Scientist: The starting design is a nanobody against a bacterial head decoration protein, with each chain numbered sequentially rather than by an antibody scheme.

Target: MVKIINLTPHPVIVLRDDPTGSIVGVTGVGSVVEKGKFALVATIAPAGPVARAAQLDKPAGEVGINGYPVPLIMSSYGEPNDLPAPKDGTLYVVSILTAQAAKAAGRITSDLLVTSDPVRDAAGKIVGCRKFAIV

Nanobody: QVQLVESGGGLVQAGGSLRLSCAASGITFSYYDLAWYRQDPGKQRALVARILIDGKTFYDDSVKGRFTISRDNAKNTVHLQMNSLKPEDTAVYYCNAESFEGTEEYWGQGTQVTVSS

Structure prediction before any mutation:
């Protein structure tokens, strides 16, 4: 039995295609969009502190433009704050930035789910997702 | 720390124009759908305009043809050009950013727009 813990600040709404469903939306990217109907699979409520990537900025010199030194920084993300260690039978929903930061920090990320394949309403607002991705 | 800061609001006569701007720190707008919302006293915030990461735009019917949302990812800004302003456009306007996967959302503090007759 797999436990899913939502470490994002918002409910995660999982949808499936369903021609009898009550949720109307569009899917796809760029110029390829499809209108459809969907049914609710799950609402996964936020559960605990939000896992966030720690931003690290370090000075990286400067570049001269017209005689003016414009500062450079090296921007990166360190280990995410409030991300539990991997635990057998548990998956964590996190933002893609947090998942990528965890991977960059050397943490195994097979237990980190990112929402994917969004469903949008007529105003372009995300109303749910059809998939999870692992980074 | 993520922060969205609006500017460009104020008092204007009907028929005039304003340009709202929103600048972000702590996030890079290229990963975010951006929007402007308005709030009237005693009501919930209502969408005015949205621009997605791929540039697709959406507008409330009441502002189509008069308002234009645009984004400048290089400057980390989003703008709302408000033309042909009417007294009913009077509201507090909020900048909104929602990550592409829908798991992060940020709001600005709001800027007052007042349109006099």
């Amino acid at each position: 039995m797999v436990k899913i813990i939502n470490l994002t600040p918002h409910p995660v709404i999982v949808l499936r295609d369903d021609p009898t469903g009550s949720i109307v939306g569009v899917t796809g990217v760029g110029s390829v969009v499809e209108k459809g109907k969907f049914a609710l699979v799950a609402t996964i409520a936020p559960a605990g502190p939000v896992a966030r990537a720690a931003q690290l900025d370090k000075p990286a010199g400067e570049v001269g433009i017209n005689g003016y030194p414009v500062p450079l920084i090296m921007s990166s993300y360190g280990e995410p704050n409030d991300l539990p260690a991997p635990k057998d039978g548990t998956l964590y929903v996190v933002s893609i930035l947090t998942a990528q930061a965890a991977k960059a920090a050397g943490r195994i990320t097979s237990d980190l789910l990112v929402t994917s394949d969004p469903v949008r309403d007529a105003a372009g607002k995300i109303v749910g997702c059809r998939k999870f991705a692992i980074v | 720390q993520v922060q969205l800061v609006e500017s460009g609001g104020g008092l204007v006569q009907a028929g005039g124009s304003l340009r709202l701007s929103c600048a972000a720190s702590g996030i890079t707008f290229s990963y975010y759908d951006l929007a402007w919302y308005r709030q009237d006293p005693g009501k919930q915030r209502a969408l005015v305009a949205r621009i997605l990461i791929d540039g697709k735009t959406f507008y409330d019917d009441s502002v189509k043809g008069r308002f234009t949302i645009s984004r400048d990812n290089a400057k980390n800004t989003v703008h709302l050009q408000m033309n042909s302003l009417k007294p009913e456009d009077t509201a507090v306007y909020y900048c909104n950013a929602e990550s592409f996967e829908g798991t992060e959302e940020y709001w600005g503090q709001g800027t007052q727009v007042t349109v006099s007759s």

How does it sit?

Colleague: Every structure and binding outcome here is a prediction from a modeled complex, not a measurement. D33 in CDR1 forms a salt bridge with target R120, which L52 in CDR2 also packs against. Binder R50 and F58 cover the target's A122–K125 loop. In CDR3, E98 and E105 pair with target K125, while E101, T103, E104 and Y106 reach the target surface around T8, R52, S95, I96 and T115. This is our first template.

Scientist: Take G26P, L52P and E101F together. G26 grazes target Q55, L52 rests on R120, and E101 hydrogen-bonds with target I96 and T115 while packing against I96 and V114.

Colleague: That design is predicted to bind far worse, and no reliable pose emerges. Proline could distort either loop, and phenylalanine cannot make glutamate's side-chain hydrogen bond, but their effects can't be separated.

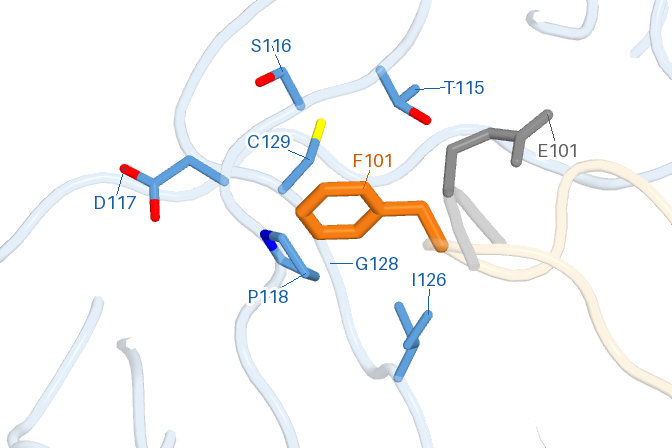
E101F is overlaid on the earlier pose near target T115, S116 and P118, with the old side chain gray, the new one orange and target residues blue. Dashes in these pictures mark polar contacts in a single prediction; the text goes by what most predictions agree on, which may be fewer bonds.

Scientist: What about L52Q with E105L? Besides the leucine's contact with target R120, that involves E105, which lies against target H10 and pairs with K125.

Colleague: Predicted affinity decreases sharply, again without a trustworthy pose. A nonpolar contact turns polar and a salt-bridge partner loses its charge, so either change could be responsible.

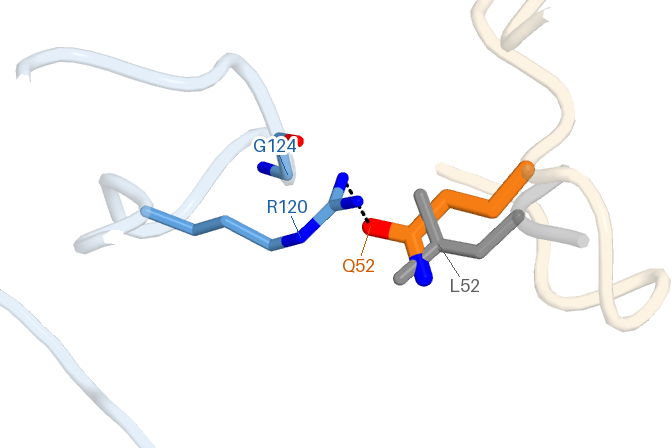
L52Q is shown with target R120 and G124.

Scientist: Neither T28 in CDR1 nor K56 in CDR2 has a steady contact with the target. What do T28S and K56R do?

Colleague: The pair is predicted to be beneficial, and becomes the template. S28 only brushes target Q55, but R56 hydrogen-bonds to the backbone of target G28 and packs against V33. Binder D54 gains a hydrogen bond to the target's G30 backbone, while E105 leaves H10. Arginine's longer reach plausibly anchors CDR2 despite the like charge of target R120 nearby, though neither change is tested alone.

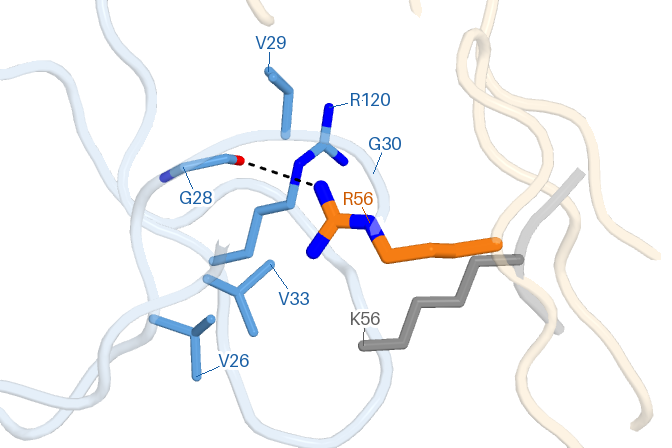
K56R is shown with target G28, G30, V33 and R120.

Scientist: E104 packs against target S95 and hydrogen-bonds to it. What happens with E104D?

Colleague: It is predicted to bind better, so D104 joins the template. The S95 contacts remain, and a salt bridge forms with target R52. Binder G26 also gains a backbone-to-backbone hydrogen bond with target Q55. The shorter side chain probably places the same charge better for pairing with the arginine.

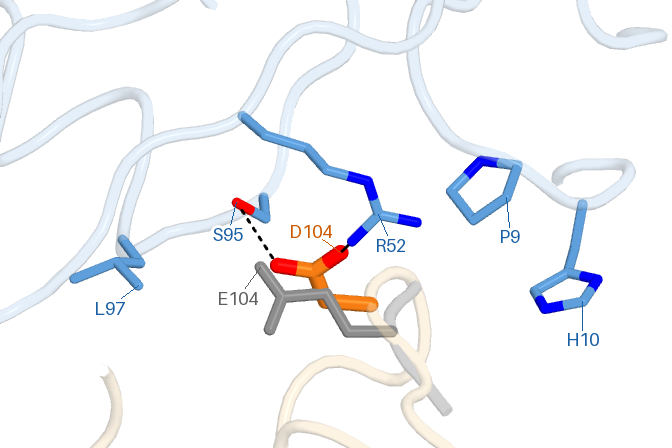
E104D is shown with target P9, R52 and S95.

Scientist: And Y31N with E101R? Y31 has no steady partner, and E101 still holds target I96, V114 and T115.

Colleague: Predicted affinity decreases. N31 finds no partner either, and R101 only skims the glutamate's site. Binder E98 and F100 gain packing on target K125 and P118, but the G26 hydrogen bond and D104 salt bridge disappear, suggesting a shifted fit.

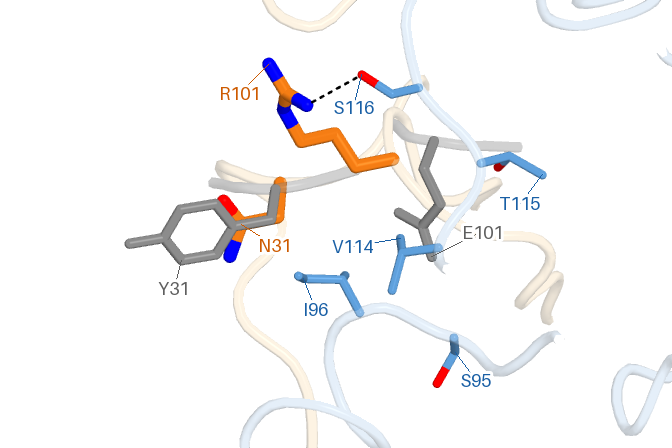
E101R and Y31N are shown with target I96, V114 and T115.

Scientist: Consider D33P, S99N and T103I. D33 pairs with target R120, S99 just reaches I126, and T103 packs against T8 and T115.

Colleague: Together they are predicted to be strongly deleterious, with no dependable pose. Proline removes the acid facing target R120 and may strain the backbone, but the other changes could contribute too.

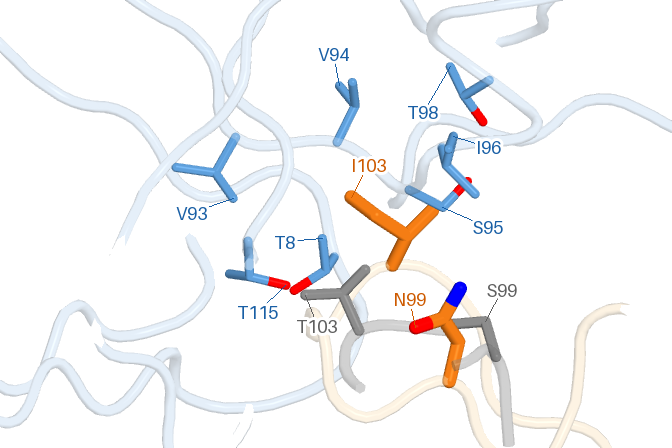
T103I and S99N are overlaid on the earlier pose near target T8, I96 and T115.

Scientist: I27 lightly touches target Q55 and L97. What if I27V accompanies E101R, at the glutamate that bonds to target I96 and T115?

Colleague: This design is predicted to bind much worse. V27 has no steady contact, and R101 merely grazes target V114 and T115. The G26 hydrogen bond and D104 salt bridge go, as does T103's packing on target T115. CDR3 appears less well seated.

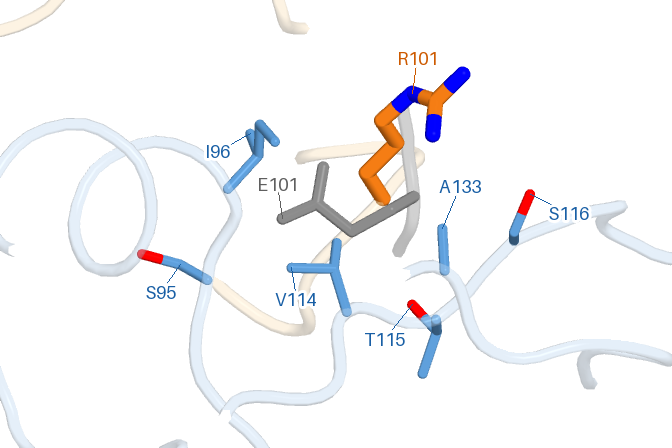
E101R is shown with target I96, V114 and T115.

Scientist: In the template, L52 packs against both target R120 and G124. How does L52V fare?

Colleague: It is predicted to bind worse. Valine keeps R120 but misses G124, probably because it is shorter. Binder R56 also loses its bond to target G28, and E105 its salt bridge with K125.

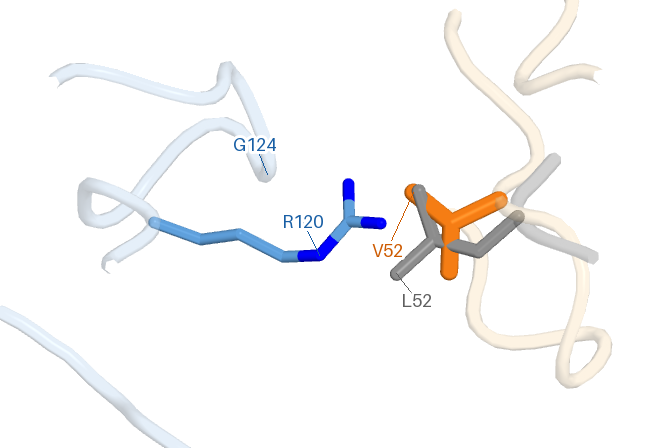
L52V is shown with target R120 and G124.

Scientist: And E101R alone, replacing the glutamate against target I96, V114 and T115?

Colleague: The change is predicted to be deleterious. The arginine makes only glancing contacts, without the hydrogen bonds to I96 and T115. Binder G26 trades target Q55 for Y77, and D104 again loses target R52. In this template, arginine seems unable to hold the loop as glutamate does.

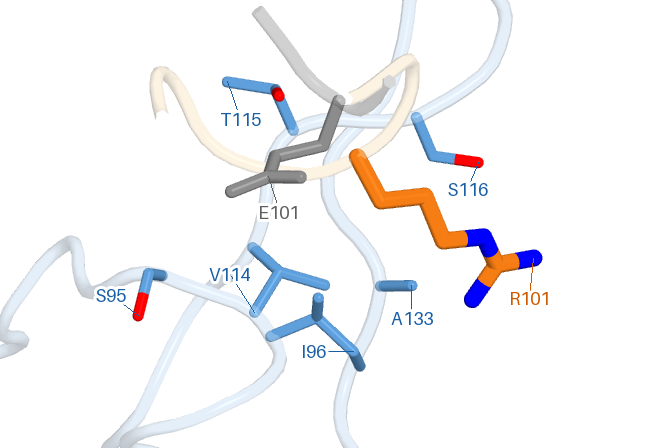
E101R is shown with target I96, T115, S116 and A133.

Scientist: S99 has only that faint contact with target I126. What does S99I do?

Colleague: Predicted affinity decreases steeply, so the template keeps its serine. I99 packs against I96 and L97 on the target helix, and binder Y31 and Y32 also settle on L97. However, E101 loses its bond to target I96, T103 leaves T115, and G26 loses its bond to Q55. The hydrophobic packing seems to come at the expense of existing anchors.

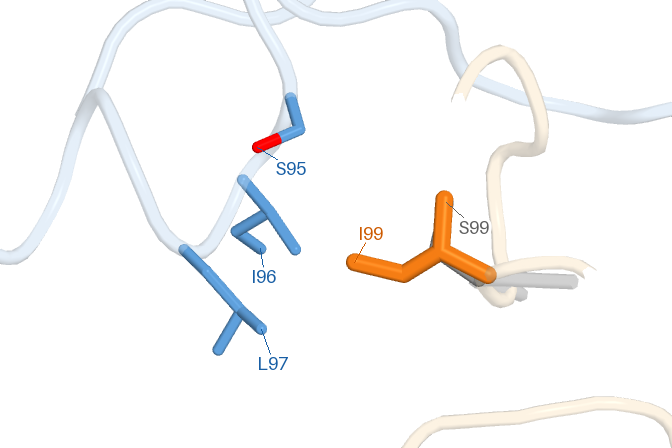
S99I is shown with target S95, I96 and L97.

Scientist: Now combine I27V, S99I and E101R. I27 and S99 touch the target only lightly, while E101 bonds to target I96 and T115.

Colleague: The combination is predicted to bind better, and becomes the template. I99 packs against target I96 and L97, with binder Y31 and Y32 on L97 and Y31 hydrogen-bonding to Q100. R101 now packs against target I96 and V114 and bonds backbone to backbone with I96. The G26 bond and D104 salt bridge survive, although T103 leaves target T115.

S99I and E101R are each predicted to be deleterious alone, so they probably need a shared loop arrangement that keeps both on the helix. V27 only skims target Q55 and Y77, and its contribution is unresolved.

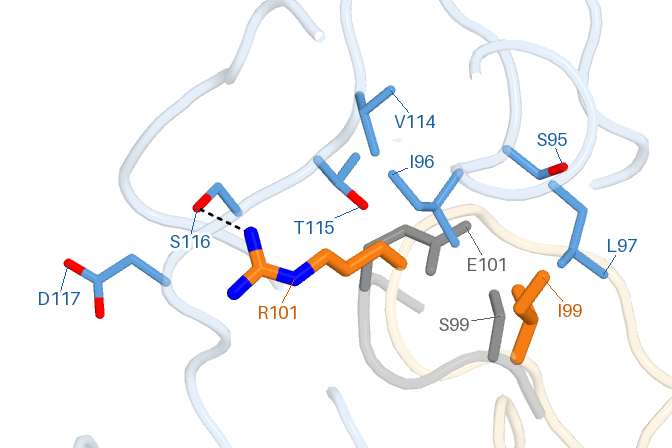
E101R and S99I are shown with target I96, L97 and V114.

Scientist: What about R56K, E98P and R101E? R56 bonds to target G28, E98 pairs with K125, and R101 holds I96 and V114.

Colleague: Predicted affinity decreases greatly, and no convincing pose is found. Proline removes a salt-bridge partner and constrains CDR3, while glutamate at 101 returns to the pairing with I99 that fared poorly earlier. The lysine may cost something too.

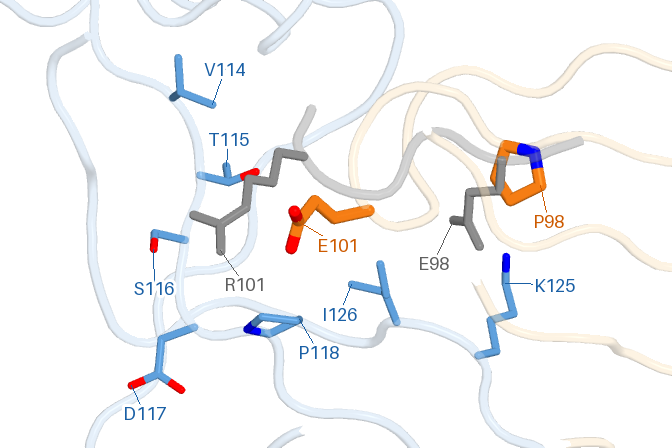
R101E and E98P are overlaid on the earlier pose near target V114, T115 and K125.

Scientist: Take V27I, R56I and T103I. V27 brushes target Q55 and Y77, R56 bonds to G28, and T103 now packs against and hydrogen-bonds with T8 and H10.

Colleague: That design is predicted to bind far worse. I27 touches what valine does, I56 packs against target G30, and I103 against H10, V12 and T115. Neither of those last isoleucine side chains can hydrogen-bond, and binder L52 also leaves target G124. The added packing apparently fails to replace the polar contacts, though no change is isolated.

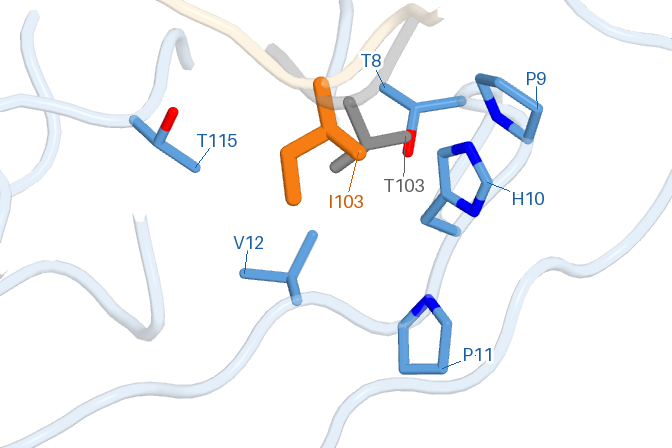
T103I is shown with target T8, H10, V12 and T115.

Scientist: And I99S, T103D and D104A? I99 sits on target I96 and L97, T103 bonds to T8 and H10, and D104 packs against P9 and pairs with R52.

Colleague: These are predicted to be strongly deleterious together. S99 barely reaches target I126, and binder Y31 and Y32 come off the helix. D103 moves to target S95 and I96, while A104 only grazes H10. Binder R101 and E105 gain backbone hydrogen bonds, but these probably cannot offset the lost hydrophobic cluster and salt bridge.

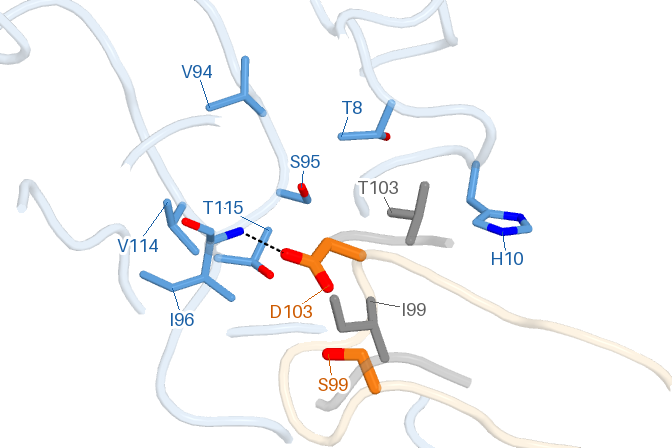
T103D and I99S are shown with target T8, H10, S95 and I96.

Scientist: What does L52V do in this template, where the leucine still spans target R120 and G124?

Colleague: It is again predicted to bind worse. Valine keeps only R120, and binder F58 loses its packing on target A122. Leucine's extra length seems to help seat CDR2 in both templates.

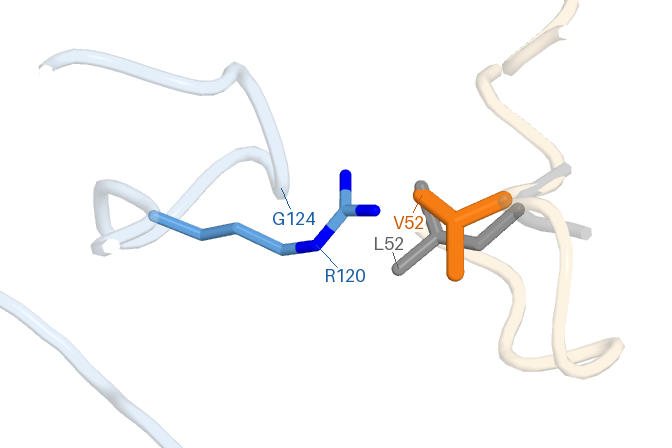
L52V is shown with target R120 and G124.

Scientist: Which design comes out best overall?

Colleague: The template carrying I27V, T28S, K56R, S99I, E101R and E104D. It has a confidently modeled interface and is predicted to bind far better than the starting design.

Final nanobody: QVQLVESGGGLVQAGGSLRLSCAASGVSFSYYDLAWYRQDPGKQRALVARILIDGRTFYDDSVKGRFTISRDNAKNTVHLQMNSLKPEDTAVYYCNAEIFRGTDEYWGQGTQVTVSS

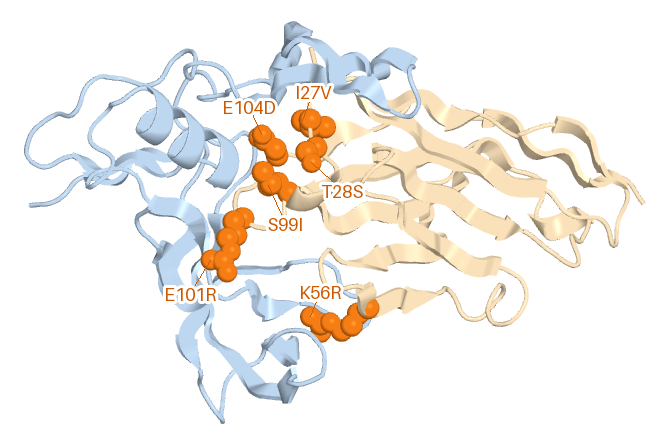
The whole final complex is shown with the target pale blue, the binder pale orange and the side chains that differ from the start as orange spheres.

Scientist: So what does this target want from a binder?

Colleague: The predictions favor acids facing its basic residues: binder D33 at target R120, E98 at K125, and D104 at R52, where aspartate is preferred to glutamate. In CDR2, they favor leucine at 52 spanning target R120 and G124, with R50 and F58 covering the same loop, and D54 and R56 bonding to the backbone at target G30 and G28. In CDR3, the small polar T103 suits target T8 and H10. The target's I96–L97 patch takes hydrophobic packing from binder I99, Y31 and Y32, with R101 alongside, but I99 and R101 are favored only together, in the design that also has V27.

They disfavor shortening L52 or introducing I99 or R101 alone. On the weaker evidence of combined changes, they also argue against prolines at the loop positions tried, and against trading hydrogen-bonding or salt-bridging side chains for nonpolar ones.